# Tuning a nanobody against a Rhodococcus thioesterase domain

The target is an acyl-CoA thioesterase domain-containing protein from an unclassified Rhodococcus.

Target sequence, possibly a single domain: MDDDTVVDAPIRRFWFRAEPLGHSAPQNLHRAIVAFASDRSLLPVIAKTRGDLGSAGEQKVASVDHALWFHQDVQIGEWLLYVQDSPHSAARGLGTARGLIYSCTGDLIATVTQQGFRQ

Starting nanobody, numbered sequentially like the target: QVQLVESGGGVVQPGRSLRLSCAASGSIDSIYFMGWYRQAPGKQRELVASISSTGSIINYADSVKGRFTISRDNSKNTMYLQMNSLKPEDTAVYYCYAYAPEPLSPSVPVLRLYWGQGTQVTVSS

Predicted starting complex, target first:
């Protein structure tokens, strides 16, 4: 029996893509853009829930680390689904986020983990 | 909402150097990546180099690796391409590009692609 005692843990899901850069863009560039975008969008899931991120005048946003594993090639011009949660969110400012990035056909493209500061 | 203006192109002899600049303005805080493409007459455009907004991720095309260096000066919101040991096959119009999200929000639903107007580089004796 699975234990799902994490009640009201934030989960974010959204689709994203980039305008195509052209047919000669190498896989390294596709992956680099996904890696950078995954870093920028993942921190909000660590932030405390009900609070509106826009209410703070200053936001301390700091990645402690950020890791990705690509399971297959990615095409940034195609829609990608980023599913995010925060399995650990300490009250003392550090939290852990994870993400799964899927192709539009449901294939798992990448797995993402990050630690960062909470607001 | 991002504007890009290239400069620094010109006519040079083989073996010489040029430095291209790309000044960014507008919604520049949202830029994720910038870079350079080039297109020679009768050829497909090709990626030359790219750099992330923090400078932490840099890529080069194999044809320019070791000769070209991409860099950023964030205090001036300007990207540079130092082109050394220029060859006639480097002759092309060089375009600056940038990726930035739309809209300007924490979400990244679509990365928009912005282009400069291009600057001509001609390498000939």
């Amino acid at each position: 029996m699975d234990d799902d005692t994490v009640v009201d843990a934030p989960i974010r899901r959204f689709w994203f893509r980039a305008e195509p850069l052209g047919h000669s863009a190498p896989q390294n560039l596709h992956r680099a853009i996904v890696a950078f975008a995954s870093d920028r969008s993942l921190l909000p899931v660590i932030a405390k829930t009900r609070g509106d991120l826009g209410s703070a005048g200053e936001q301390k946003v700091a990645s402690v680390d950020h890791a990705l594993w690509f399971h297959q090639d990615v095409q940034i011009g195609e829609w990608l689904l980023y599913v995010q949660d925060s399995p650990h969110s300490a009250a003392r400012g550090l939290g852990t986020a994870r993400g799964l990035i899927y192709s539009c056909t449901g294939d798992l493209i990448a797995t993402v983990t990050q630690q960062g500061f909470r607001q | 909402q991002v504007q890009l203006v290239e400069s620094g192109g010109g006519v040079v002899q083989p073996g010489r150097s040029l430095r291209l600049s790309c000044a960014a303005s507008g919604s520049i805080d949202s830029i994720y990546f910038m870079g350079w493409y080039r297109q020679a007459p009768g050829k497909q455009r090709e990626l030359v180099a790219s750099i992330s907004s923090t400078g932490s991720i840099i890529n080069y095309a194999d044809s320019v690796k070791g000769r070209f260096t991409i860099s950023r000066d964030n205090s001036k919101n300007t990207m540079y391409l130092q082109m050394n040991s220029l060859k006639p096959e480097d002759t092309a119009v060089y375009y600056c590009y940038a990726y930035a999200p739309e809209p300007l929000s924490p979400s990244v639903p679509v990365l928009r692609l912005y282009w400069g107007q291009g600057t001509q580089v001609t390498v000939s004796s």

Every structure and binding outcome here is a computed prediction, not a measurement.

## CDR3 and the target's strand

Binder L111, in CDR3, touches target A18 and makes backbone hydrogen bonds with R17 and E19. What happens to binding with L111I?

Prediction: It improves, and this becomes the working design. Isoleucine keeps the same contacts, while binder L104 gains target F14 and F16 and binder T54 loses F36. A branched side chain may suit this strand-like pairing, though the local contacts don't explain the gain.

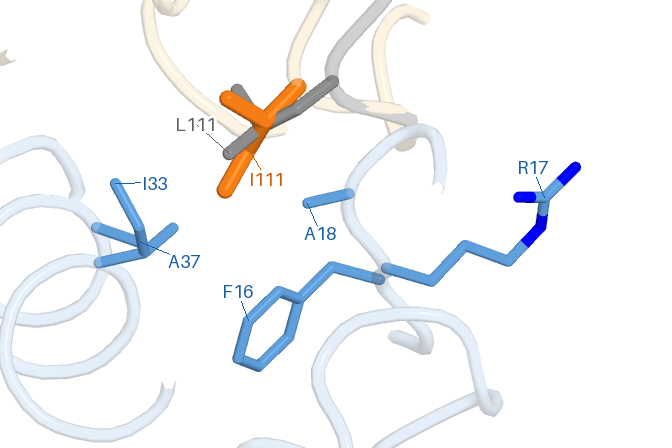
L111I near target R17 and A18, with the old side chain gray, the new one orange and target residues blue. Each close-up shows one of several predicted models, with close polar atoms joined by dashes; the text counts only contacts that most of the models share.

Binder I111 now holds that place beside target A18. What is the expected effect of I111R?

Prediction: Binding should weaken sharply, so isoleucine stays. The complex can no longer be modelled with confidence. A long, charged side chain probably fits poorly among the nonpolar residues here.

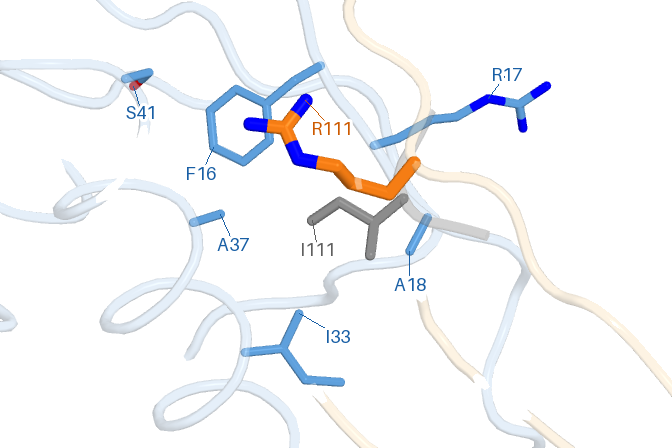
I111R with target F16, A18, I33 and A37.

Binder L113 lies against target E19 and L21, and its backbone hydrogen-bonds to E19. If we swap in L113E, does the binder hold on differently?

Prediction: Yes, it loses much of its hold, and we keep leucine. No reliable binding position emerges. Glutamate likely gives up hydrophobic contact with L21 while bringing negative charge near E19.

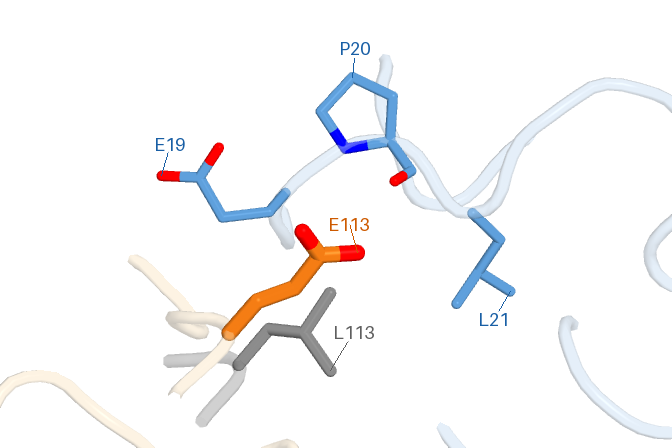
L113E with target E19, P20 and L21.

Earlier in CDR3, binder P106 rests on target F14. How does binding respond to P106E?

Prediction: It is roughly unchanged, and the substitution is dropped. Glutamate also reaches F14, suggesting that the proline ring is not essential.

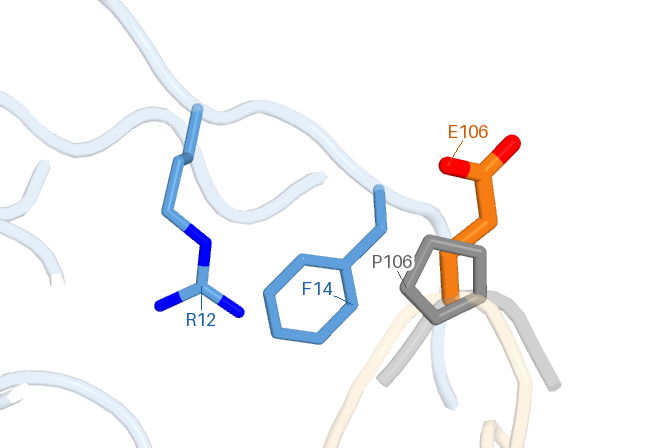
P106E with target R12 and F14.

Binder P109 touches target W79 and makes a backbone hydrogen bond with R17. What should we expect from P109S?

Prediction: Binding is enhanced, and S109 joins the working design. Serine contacts target F14 and pairs its backbone with both W15 and R17. Binder S107 also bonds to W15, and P106 to target R12, although binder L104 loses contacts. Proline has no backbone NH to donate, so replacing it probably lets the loop pair further along the target's strand.

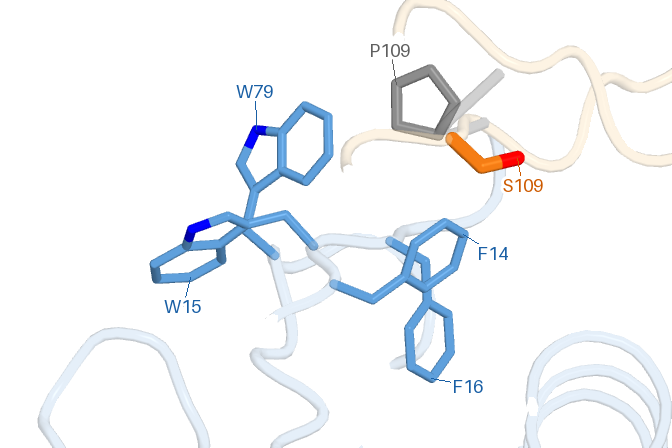
P109S with target F14, W15, F16 and W79.

Binder S107 now shares a backbone hydrogen bond with target W15. Does S107I change the grip?

Prediction: Not really, so serine remains. Isoleucine makes the same bond, which needs no particular side chain.

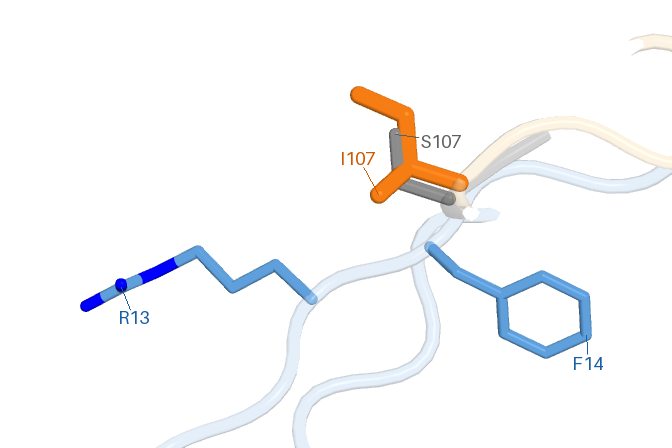
S107I with target R13 and F14.

## CDR1 beside the helix

Binder S30 only grazes R40 on a target helix. What happens to binding with S30Y?

Prediction: Very little, and we leave it out. Tyrosine lies against R40, but contact with a flexible, probably exposed side chain seems to add little.

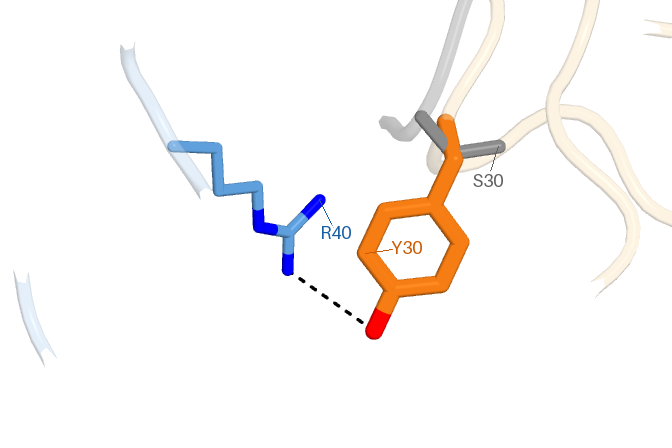
S30Y with target R40.

## The strand pairing and its surroundings

Binder S109 touches target F14 and binder I111 touches R17 and A18, both while pairing with the target's backbone. What is the expected effect of S109Y+I111A?

Prediction: Binding diminishes, and neither is kept. Both positions retain their backbone bonds, but A111 loses side-chain contact with R17, and binder P106 loses its bond to target R12. Alanine may fill too little space, or tyrosine may disturb the loop. The pair cannot tell us which.

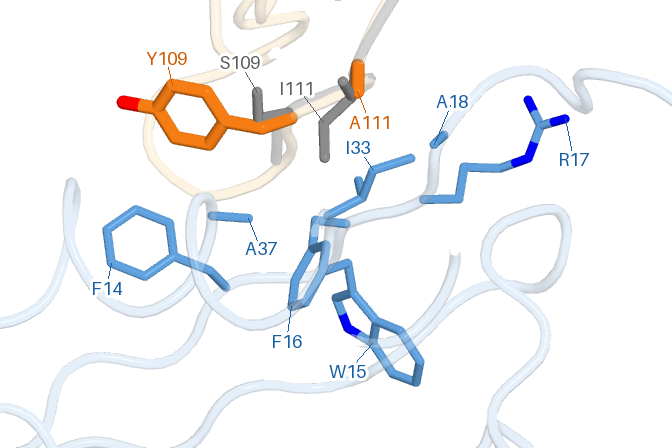
S109Y+I111A with target F14, W15, R17 and A18.

Binder Y32, in CDR1, covers target F36, A37 and R40, while I111 sits by R17 and A18. Does Y32F+I111K alter the hold?

Prediction: Yes, it weakens greatly, and the working design stands. The model finds no convincing arrangement for the complex. Lysine is the likelier cause, given the arginine result at 111, but it is not tested alone.

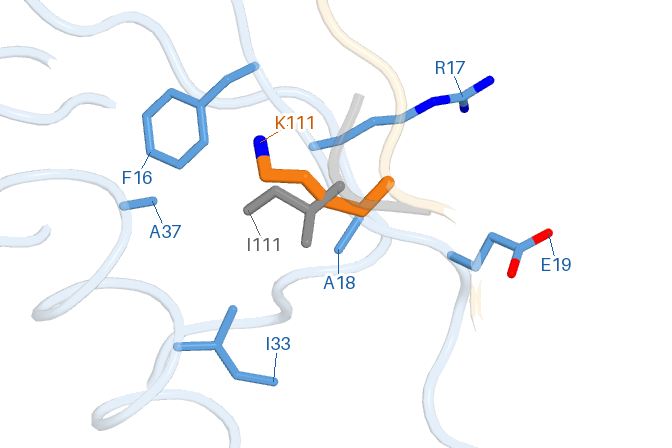
I111K with target F16, A18, I33 and A37.

Binder S107 still meets target W15 through its backbone. What does S107L do to binding?

Prediction: It stays about level, so we keep serine. The W15 bond survives, and as with isoleucine, a hydrophobic side chain brings no apparent benefit.

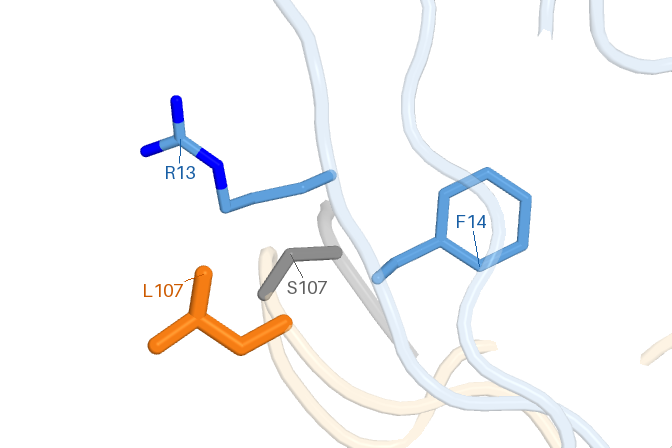
S107L with target R13 and F14.

Binder L113 leans on target L21 and bonds through its backbone to E19. What should we expect from L113M?

Prediction: Binding gets weaker, and leucine stays. Methionine keeps the E19 bond but loses L21, as do binder Y97 and W115. Leucine's branched shape may hold this hydrophobic cluster together in a way that neither methionine nor glutamate can.

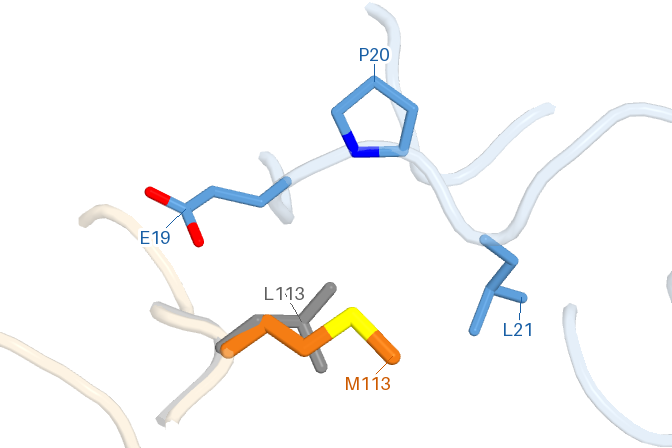
L113M with target E19, P20 and L21.

Over in CDR1, binder D29 just brushes target R40. Does the binder hold differently with D29P?

Prediction: No, it is much as before, and aspartate is retained. Proline is equally peripheral, so the negative charge was probably contributing little.

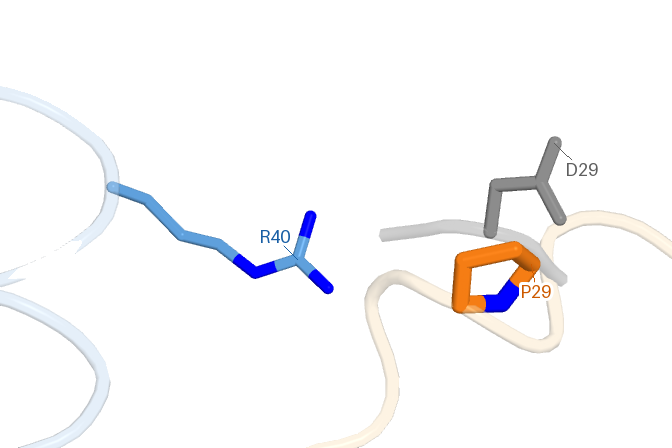
D29P with target R40.

Binder V108 contacts target W15 and W79, and binder I111 contacts R17 and A18. What happens to binding with V108A+I111L?

Prediction: It improves, and both enter the working design. A108 keeps W15 but leaves W79, which binder L104 now reaches. L111 keeps A18 and its backbone bonds. The smaller alanine may let the loop settle differently. Isoleucine was favored over leucine earlier, but the loop has since changed, so neither substitution can take sole credit.

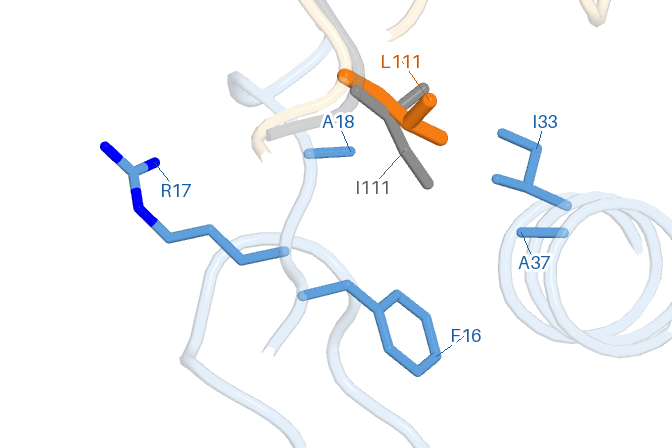
I111L with target F16, R17, A18 and I33.

## The helix face and the L21 patch

Binder F33 sits against target A32, I33 and F36, and binder Y97, in CDR3, against L21. What is the expected effect of F33W+Y97R?

Prediction: Binding falls steeply, and both are discarded. W33 retains only F36, R97 makes no lasting contact, and binder Y37 also loses L21. Tryptophan may be too bulky for the helix face and arginine too polar for the L21 patch, but their effects are not separated.

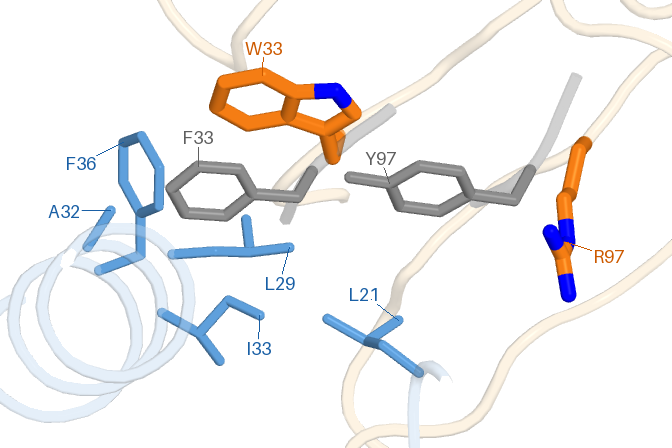
F33W+Y97R with target L21, A32, I33 and F36.

Binder S52, in CDR2, touches target F36. Does S52A change the hold?

Prediction: Not appreciably, so serine stays. Alanine touches F36 too, suggesting that the hydroxyl is dispensable.

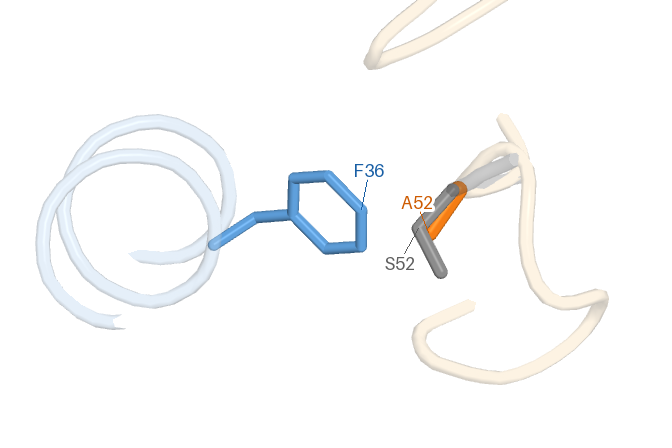
S52A with target F36.

Its neighbor, binder S53, only skims target F36. How does binding respond to S53A?

Prediction: It hardly moves, and the substitution is set aside. Alanine is just as marginal to the interface.

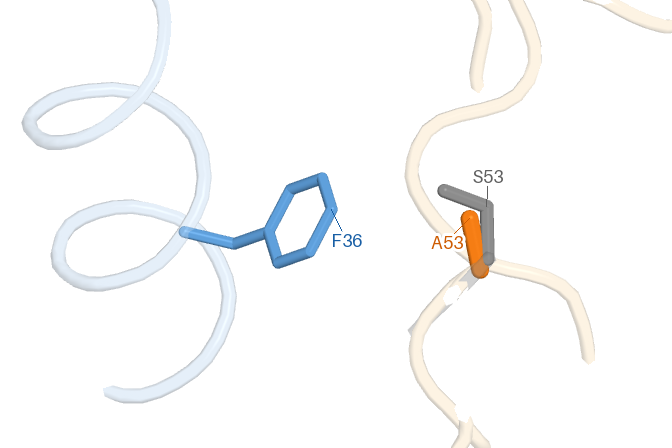
S53A with target F36.

## Along the strand and across the helix

Back in CDR3, binder S107 has its backbone bond to target W15. What should we expect from S107W?

Prediction: There is no clear effect, and serine remains. Even tryptophan preserves the bond without adding contacts of its own, so this side chain probably points away from the target.

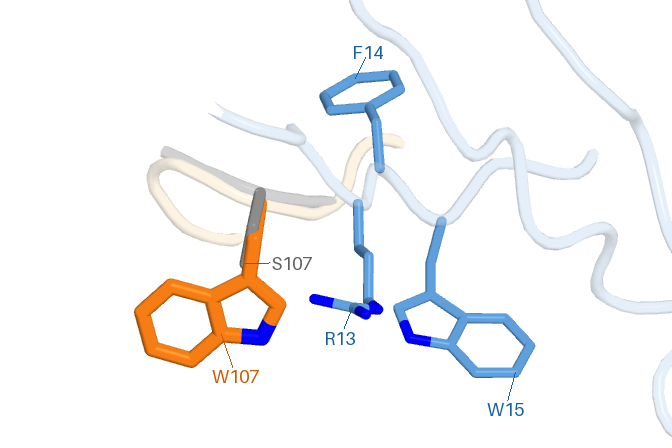
S107W with target R13, F14 and W15.

Binder Y32 spans target F36, A37 and R40, and binder I57, in CDR2, touches A32. Does Y32F+I57W change the grip?

Prediction: Not really, and neither is adopted. F32 trades R40 for I33, while W57 spreads over target N28, L29, A32 and F36. Why the broader contact brings no gain is unclear. Y32F being tolerated here adds to the suspicion that lysine caused the predicted loss with Y32F+I111K.

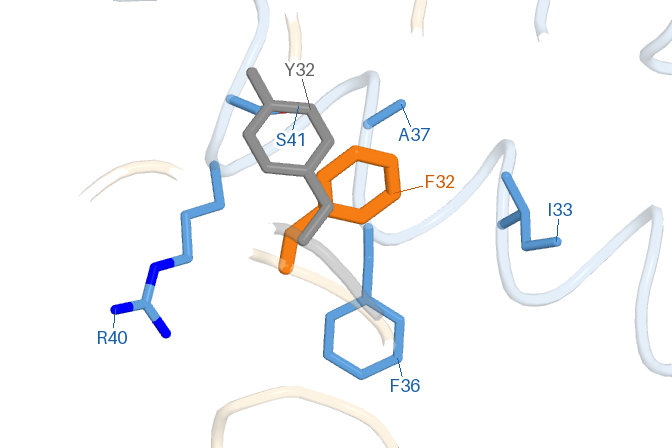
Y32F with target I33, F36, A37 and R40.

## What this target wants

The best design carries V108A+P109S, with position 111 back at its original leucine, and is predicted to bind far better than the start, with a confidently modelled interface.

Final sequence: QVQLVESGGGVVQPGRSLRLSCAASGSIDSIYFMGWYRQAPGKQRELVASISSTGSIINYADSVKGRFTISRDNSKNTMYLQMNSLKPEDTAVYYCYAYAPEPLSPSASVLRLYWGQGTQVTVSS

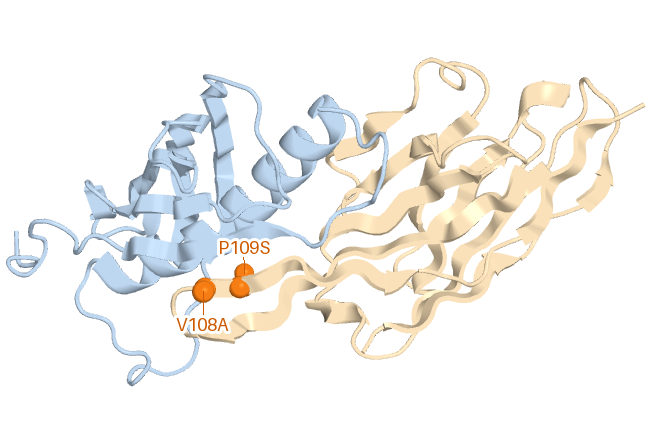
The final complex, with the target pale blue, the binder pale orange and side chains that differ from the start as orange spheres.

The predictions favor a CDR3 that runs along target W15, R17 and E19, hydrogen-bonding through the backbone of binder positions 107, 109, 111 and 113. They prefer serine to proline at 109, and leucine or isoleucine at 111. Alanine at 108 is favored in combination with L111. Positive charge at 111 is best avoided.

Around target L21, they favor a hydrophobic cluster of binder Y37, Y97, Y99, L113 and W115, with leucine at 113 rather than methionine or glutamate. On the helix, binder Y32 and F33 cover the surface around target F36. Keeping F33 and Y97 is preferred to the tryptophan and arginine pair, and S109Y+I111A is also disfavored.

Binder positions 29, 30, 52, 53, 106 and 107 tolerate the substitutions tried without a predicted gain. Overall, the predictions favor backbone pairing and well-fitted hydrophobic side chains over added bulk at the rim.